The surface this antibody covers is mostly helical. One helix presents a row of glutamates with a serine, an arginine and a tyrosine among them, while another offers a patch of lysines and tyrosines. It belongs to a UmuC domain-containing protein from malvids, and the sequence may be just one domain of it.

Target: MPGFIACKLCPELIFVPTDFKKYNYYSDLTRKVFRNYDPNFMAASLDEAYLDITEVCRERGITSAEIAEELRSRVYEETGLTCSAGVAANRLLAKVLLDVS

Starting antibody Fv: VH: DVQLQESGPSLVKPSQTLSLTCSVTGDSIEYRYRSWIRKFPGNRLEYMGYVGYGGGPSYNPSLKSRISITRDTSKNQYYLDLNSVTTEDTATYYCANPPLKYWGQGTLVTVSA VL: DIVLTQSPATLSVTPGNSVSLSCRASQSISTFLHWYQQKSHESPRLLIKYASIRESGIPSRFRGRGRGTRFRLSINSVETEDFGMYFCQQSRSHPPTFGGGTKLEIK

Predicted complex (target, then binder):
Amino acid sequence: MPGFIACKLCPELIFVPTDFKKYNYYSDLTRKVFRNYDPNFMAASLDEAYLDITEVCRERGITSAEIAEELRSRVYEETGLTCSAGVAANRLLAKVLLDVS
Amino acid sequence: DVQLQESGPSLVKPSQTLSLTCSVTGDSIEYRYRSWIRKFPGNRLEYMGYVGYGGGPSYNPSLKSRISITRDTSKNQYYLDLNSVTTEDTATYYCANPPLKYWGQGTLVTVSA
Amino acid sequence: DIVLTQSPATLSVTPGNSVSLSCRASQSISTFLHWYQQKSHESPRLLIKYASIRESGIPSRFRGRGRGTRFRLSINSVETEDFGMYFCQQSRSHPPTFGGGTKLEIK
């Protein structure tokens, strides 16, 4: 079954700076993590993306919720930043769940 | 390539403060959290804590506020201070990079009168 | 704290044979289980992350499986460089904790 994640970085300590070097650094690290789950993920911005995790869930025999928790953990390990995630069977609902959280 | 190197005294007397430095090359410590782990005699590993970008440190509760992990981004170094040591703090101390892929070589610290 | 129990404590094997190492968690840690190898006088080396993901540069003879509370590390056709200590570590709950290790030694 299709599984999608809408993910948004939460840079709690980098609120306002126009330091593109810092934003690109964290974005690059985060995107390297995302490619392990969906090599064709859709980047909506430097801090937001949509991933189709259908294949990785099938290959690893684990649920989309488990993949989302793992993905958030790996982003935190690589960047020190937290991220929010909405998980659903399609991108629209995943985005709705991300926005409510 | 990322490399980490621990430095500091190999012998510390009980009740003193153990102070170690981790020097990092090949990556900036400014943007990522950095950890200390120790290995006791008998092969028991303990995660001690970390210090991170923009955030305060996070410590293993078992160290009961004896621990302080700090950093100096201009020197690309981070530090471990462990207060009021006892012989039970004798261990090999490692600095490590997330996600614990990169480890220093380790430094044995003996706490002995 | 989450307790990780590794078994067996020591595993003797003739090179060329295959082995399986066990790690059990005192409560569910989902897939947040990582495997390290540590040879004498060396630092730990990350082998497997998140139960089943092999770290780059790790030979394919190392395979991880499991989720929840039960995890296994398999080594197919053990080579002489594989002898040493193997540790599991969880990252689901603070503080991260390690298992007590399994010593893999030549038979």

Numbering runs sequentially along each chain, and residues without a heavy-chain or light-chain label belong to the target. All structures and outcomes here are computed, not measured, so real binding may differ.

At the start, heavy-chain Y31 lies against K22, Y25 and Y26, and heavy-chain R32 pairs with E78. Light-chain Y50 rests on E70, S73 and R74, while light-chain R67 and R92 form salt bridges with E66 and E69. Each mutant is built on the best design so far, the incumbent, and judged against it.

Heavy-chain Y31G + light-chain S52G is predicted to be tolerated. Glycine gives up the heavy-chain tyrosine's packing on K22, Y25 and Y26, while light-chain position 52 only grazes R60 either way. New hydrogen bonds from heavy-chain Y33 to Y76 and light-chain S30 to E69 may offset the loss. The starting design remains the incumbent.

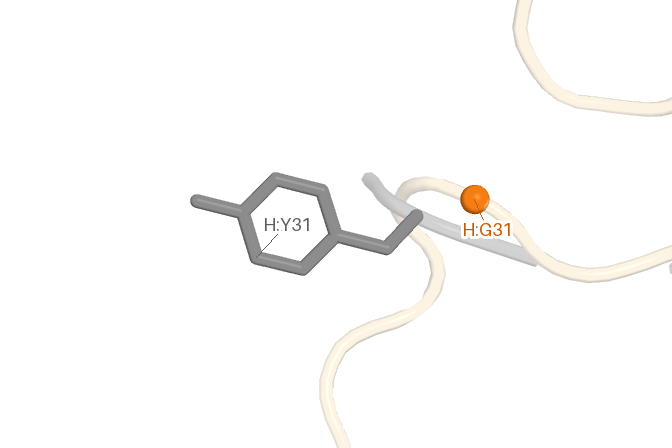
Heavy-chain Y31G, with the old binder overlaid on the new pose; close-ups show old side chains in gray, new ones in orange and target residues in blue, though none is near enough here. Dashes in these pictures mark polar contacts in a single prediction; the text follows the consensus of the predictions, so the two can differ.

With heavy-chain Y53F + light-chain Y50D, computed binding goes down sharply, and no reliable pose emerges. Phenylalanine lacks the hydroxyl that bonds to K22. Aspartate replaces a ring that covers E70, S73 and R74, and would put negative charge near E70 and E77. Either change could contribute.

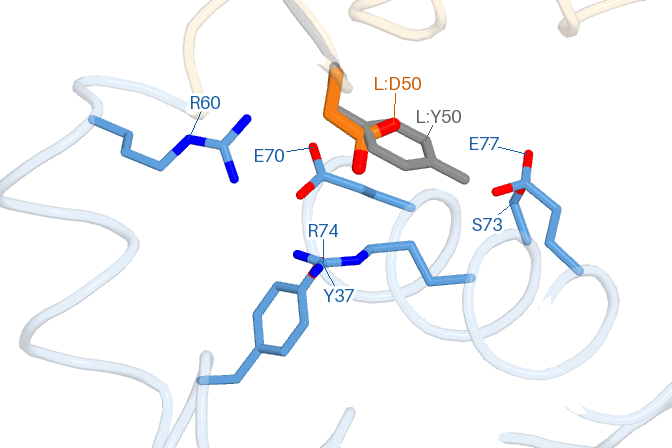
Light-chain Y50D, overlaid on the earlier pose beside Y37, R60, E70, S73, R74 and E77.

Heavy-chain Y33H + light-chain P96K is predicted to be advantageous. The histidine stays on Y76 and trades E77 for G80. In CDR-L3, a proline with no lasting contact becomes a lysine that forms a salt bridge with E77, plausibly a better partner for a carboxylate than an aromatic ring. Heavy-chain R32 also settles against L29. Both substitutions enter the incumbent.

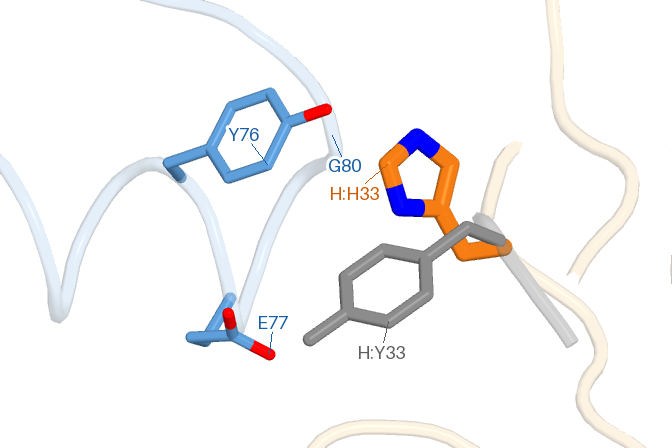
Heavy-chain Y33H with Y76, E77 and G80.

For heavy-chain Y53N + light-chain S52D, computed binding goes up. The CDR-H2 tyrosine, lying against L13, K22 and Y26, gives way to a compact amide that hydrogen-bonds to the T79 backbone. Light-chain position 52 loses its bond to R60, but light-chain T31 gains one to R74, and light-chain K49 no longer sits close to that like charge. This rearrangement may drive the gain, and the pair is carried forward.

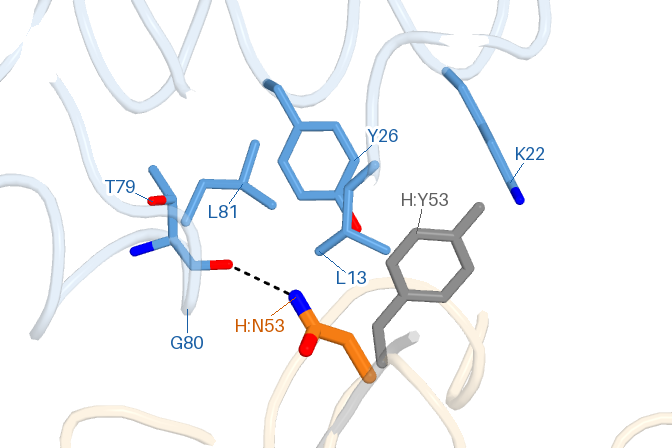
Heavy-chain Y53N among L13, K22, Y26, T79, G80 and L81.

Heavy-chain E30Q + light-chain Y50F is predicted to be severely damaging. Neutral glutamine cannot keep the salt bridge to K22. Phenylalanine still covers R74, E77 and E78 but has no hydroxyl for the hydrogen bond to E78. Since both changes roughly preserve shape, lost polar contacts are the likely cost.

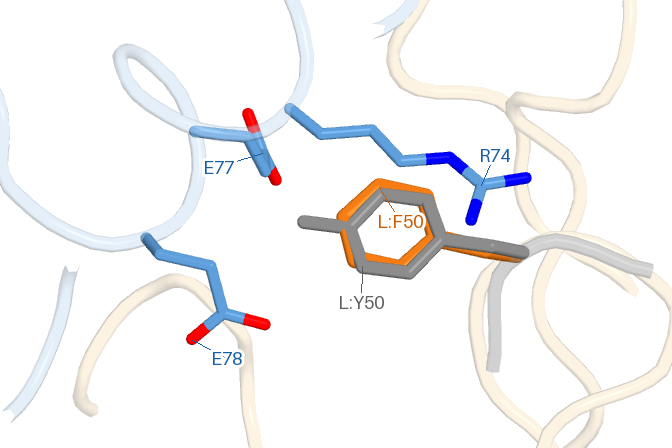
Light-chain Y50F against R74, E77 and E78.

Light-chain S91P + K96R leaves computed binding about level. Proline fits against E77, which the serine only brushes, and arginine preserves the lysine's salt bridge to the same residue. Either positive side chain appears to serve, and the incumbent stays.

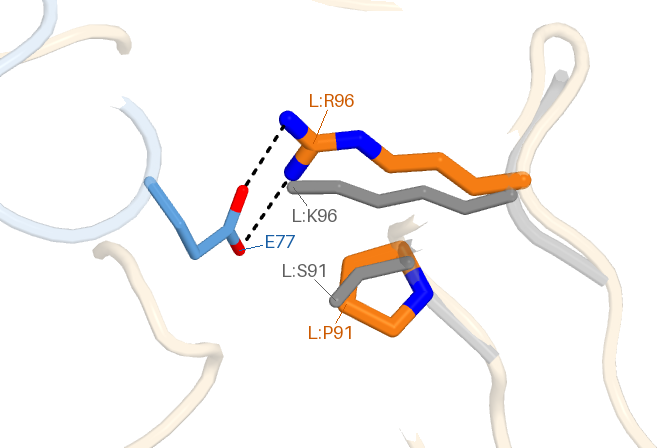
Light-chain S91P + K96R around E77.

Computed binding goes down steeply with heavy-chain N53K + light-chain T31N. Lysine stretches across L13 and L81 instead of bonding to the T79 backbone. The light-chain asparagine keeps threonine's hydrogen bond to E70 but loses the one to R74, and heavy-chain D27 stops bonding to Y25. The added packing seems a poor exchange.

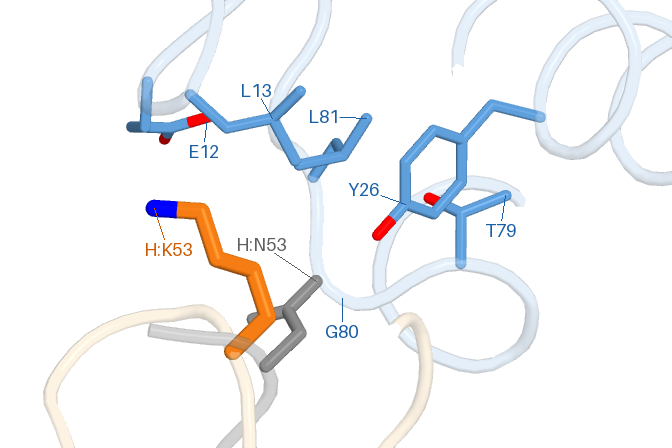
Heavy-chain N53K with E12, L13, Y26, T79, G80 and L81.

Heavy-chain D27W + Y50W is predicted to be damaging. The first tryptophan touches Y25 without aspartate's hydrogen bond, and the second loses even the tyrosine's faint contact with Y76. Heavy-chain R32 lets go of L29 and the E78 backbone. The bulky rings may unsettle their neighbours, despite new bonds from heavy-chain H33 to the T79 and G80 backbone.

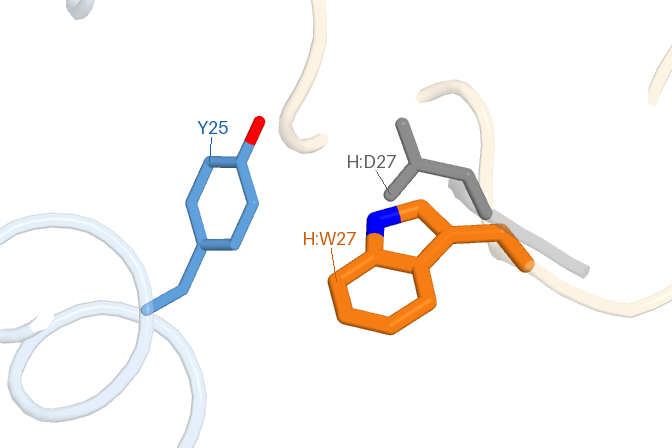
Heavy-chain D27W beside Y25.

With heavy-chain N53V + light-chain T31N, computed binding goes down. Valine nestles against G80 and L81, but its side chain cannot hydrogen-bond to T79. The light-chain asparagine again misses R74, and heavy-chain R32 loses its salt bridge to E78. Both replacements of heavy-chain N53 come with light-chain T31N, so the blame cannot be divided.

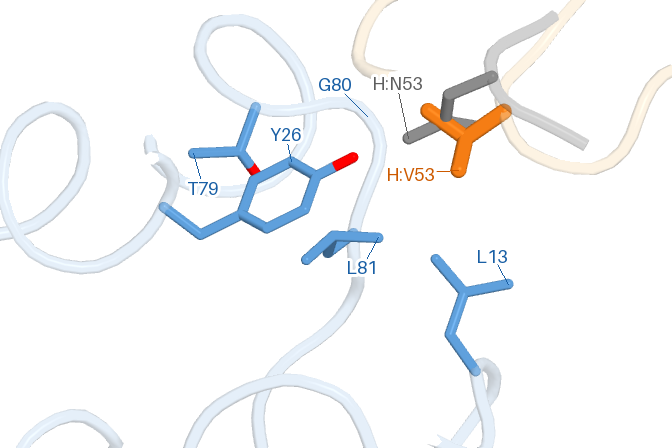
Heavy-chain N53V with L13, Y26, T79, G80 and L81.

The mutant heavy-chain Y31E + light-chain F32L is predicted to be tolerated. Glutamate retains the contact with Y25 and the bond to Y26, which comes from the binder's backbone and needs no ring. Leucine holds S73 but releases R74. Neither aromatic side chain looks essential, though the incumbent is unchanged.

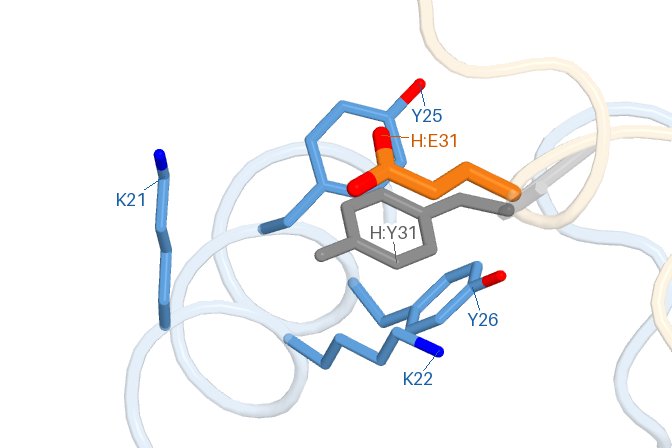
Heavy-chain Y31E near K21, K22, Y25 and Y26.

Heavy-chain D27V + P99K sends computed binding far down. Valine abandons aspartate's packing and hydrogen bond with Y25. The CDR-H3 lysine gains a salt bridge to E78, but heavy-chain R32 loses its own, so the new charge may merely displace an existing partner.

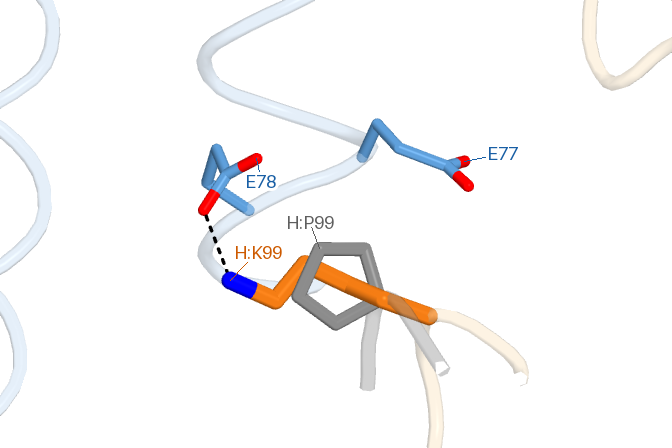
Heavy-chain P99K beside E77 and E78.

Computed binding holds steady with heavy-chain R34Q + light-chain I53L. The arginine only skims Y25, so little is lost when glutamine makes no lasting contact. Leucine sits on N36 just as isoleucine does. Neither substitution is kept.

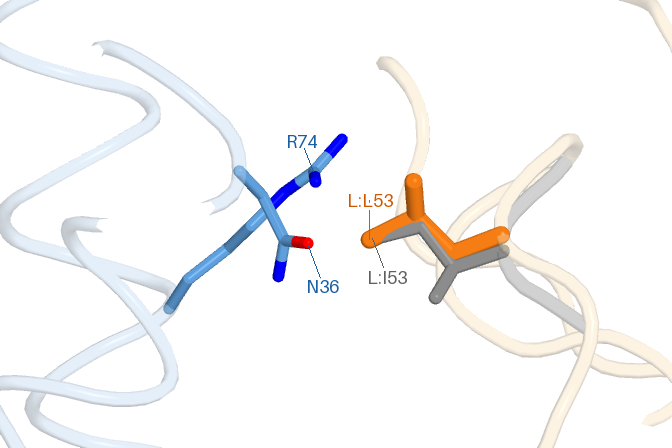
Light-chain I53L with N36 and R74.

Heavy-chain P99A + light-chain F32L is predicted to be advantageous and becomes the incumbent. Alanine only brushes E77 and E78, where proline presses on E78, and leucine covers E70 and S73 instead of S73 and R74. Light-chain Y50 gains packing on E70 and a backbone hydrogen bond to R60. Yet hydrogen bonds to Y25, R74 and T79 disappear, and light-chain K49 is near R74 again. Smaller side chains may let the binder reseat, but the contacts do not clearly explain the gain.

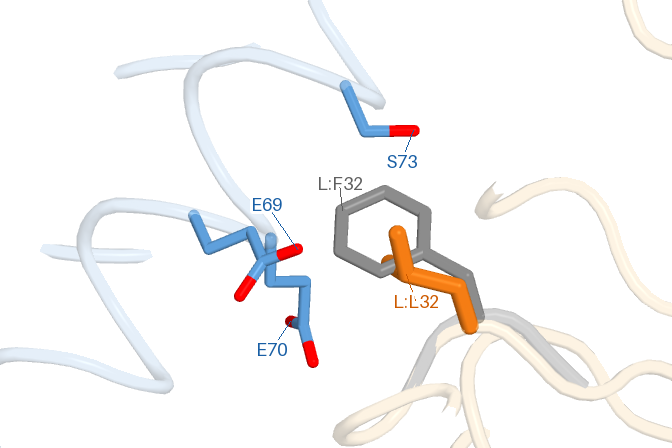
Light-chain F32L with E69, E70 and S73, the old binder overlaid on the new pose.

Light-chain L32W + Y50F is predicted to be strongly damaging. Tryptophan leans on E69 rather than E70, and light-chain R92 loses both its packing and its salt bridge there, suggesting that the large ring crowds it out. Phenylalanine keeps the tyrosine's contacts with R60, E70 and R74, although a cost from the missing hydroxyl cannot be excluded.

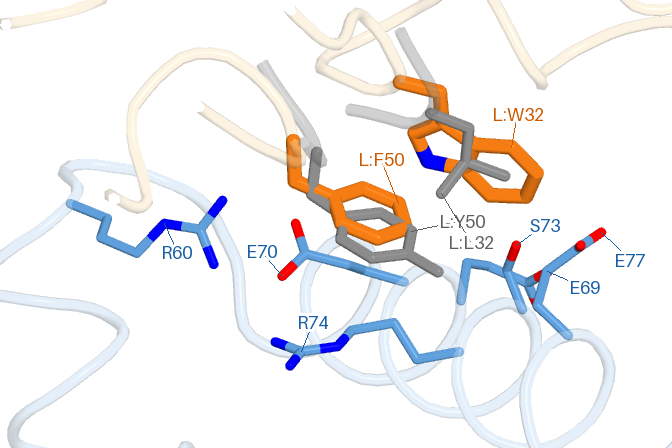
Light-chain L32W + Y50F with R60, E69, E70, S73, R74 and E77.

Under heavy-chain Y50M + light-chain T31Y, computed binding goes down a long way. Methionine cannot maintain the hydrogen bond that the heavy-chain tyrosine now makes to Y76. The new light-chain tyrosine lies on R60 and E70, giving up threonine's fit against I62 and its bond to E70. Light-chain L32 also leaves E70, as though the ring were too large for its place.

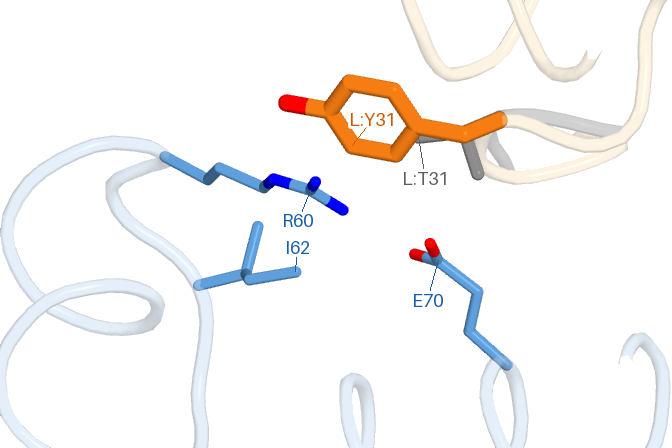
Light-chain T31Y with R60, I62 and E70, the old binder overlaid on the new pose.

Heavy-chain R32K + P98F is predicted to be tolerated. Lysine keeps Y25 but drops arginine's contacts with L29 and E78, while phenylalanine spreads over Y76 and E77, where proline hardly reaches the target. Loss and gain may cancel, or both may be small. The incumbent stands.

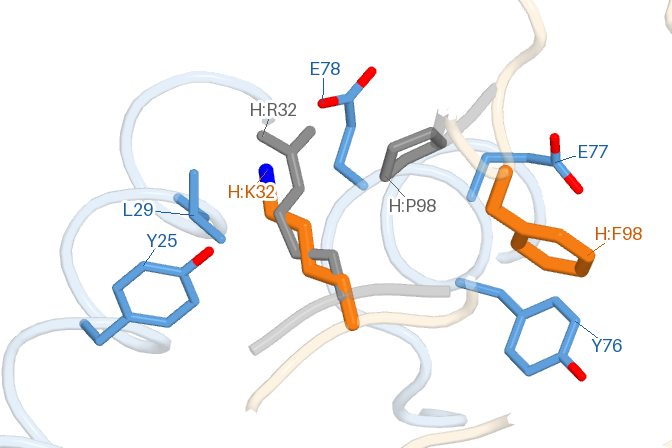
Heavy-chain R32K + P98F with Y25, L29, Y76, E77 and E78.

With heavy-chain S28I + P98F, computed binding is essentially unchanged. Heavy-chain position 28 stays clear of the target, and phenylalanine again covers Y76 and E77. Heavy-chain R32, though retained, loses its salt bridge to E78, so the added packing may come at that bridge's expense. This pair is not adopted.

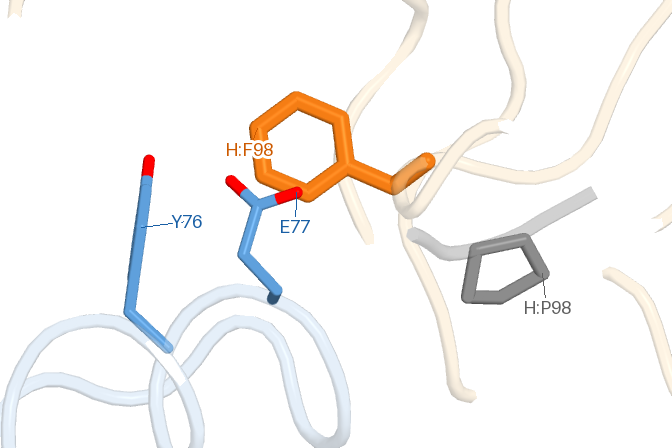
Heavy-chain P98F against Y76 and E77.

Heavy-chain A99N + light-chain R92K is predicted to be tolerated, leaving the incumbent in place. Asparagine adds a hydrogen bond to E78. Lysine loses arginine's packing against E69 but preserves the salt bridge, which suggests that charge matters more than shape there.

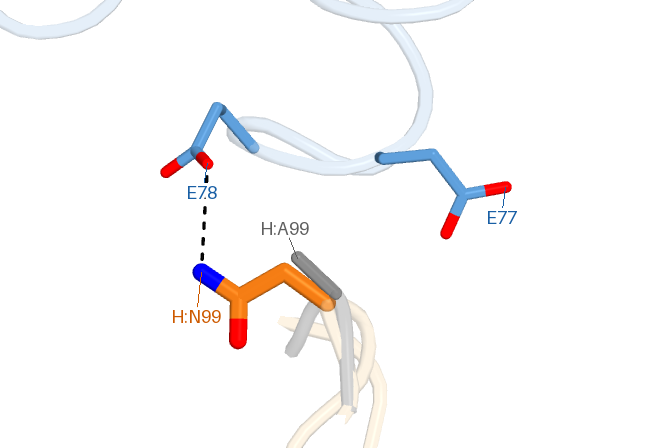
Heavy-chain A99N beside E77 and E78.

The best design overall carries heavy-chain Y33H + Y53N + P99A and light-chain F32L + S52D + P96K. Its predicted binding is far better than the starting antibody's, and its interface is modelled with confidence.

Final design: VH: DVQLQESGPSLVKPSQTLSLTCSVTGDSIEYRHRSWIRKFPGNRLEYMGYVGNGGGPSYNPSLKSRISITRDTSKNQYYLDLNSVTTEDTATYYCANPALKYWGQGTLVTVSA VL: DIVLTQSPATLSVTPGNSVSLSCRASQSISTLLHWYQQKSHESPRLLIKYADIRESGIPSRFRGRGRGTRFRLSINSVETEDFGMYFCQQSRSHPKTFGGGTKLEIK

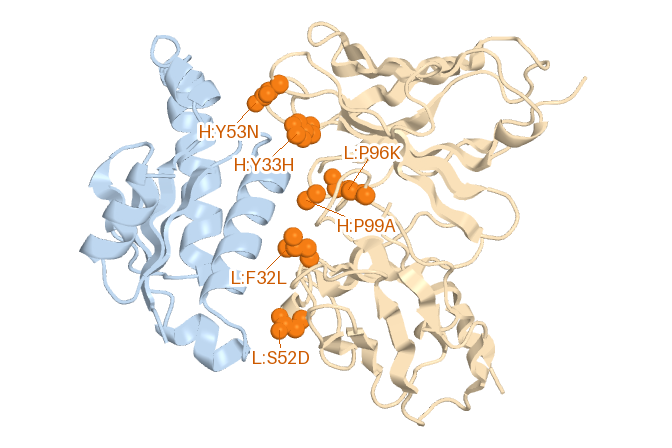
The whole final complex, with the target in pale blue, the binder in pale orange and side chains that differ from the start as orange spheres.

Against this target, the predictions favor positive side chains facing the glutamate row: light-chain R67 at E66, light-chain R92 at E69, light-chain K96 at E77 and heavy-chain R32 at E78. Lysine and arginine both appear acceptable at light-chain positions 92 and 96. The charges reverse at R60, which pairs with light-chain D52 in the final model.

Around those salt bridges, they favor tyrosine at light-chain position 50 over E70 and R74, and a small hydrogen-bonding threonine at light-chain position 31. Every mutant altering either is predicted to be damaging, though each carries a second substitution. Leucine suits light-chain position 32. On the heavy-chain side, the preferred set is histidine at 33 against Y76 and G80, tyrosine at 50 bonding to Y76, a compact asparagine at 53 that ends up bonding to Y26, and a small residue at 99. Heavy-chain Y31 covers the lysine and tyrosine patch but appears replaceable.

The changes to avoid, judging from these paired substitutions, are an acid at light-chain position 50, oversized rings at light-chain positions 31 and 32, hydrophobic replacements for heavy-chain D27, and a lysine at heavy-chain position 99 that may compete for E78. In general, the predictions favor matched charges and modestly sized side chains over added bulk.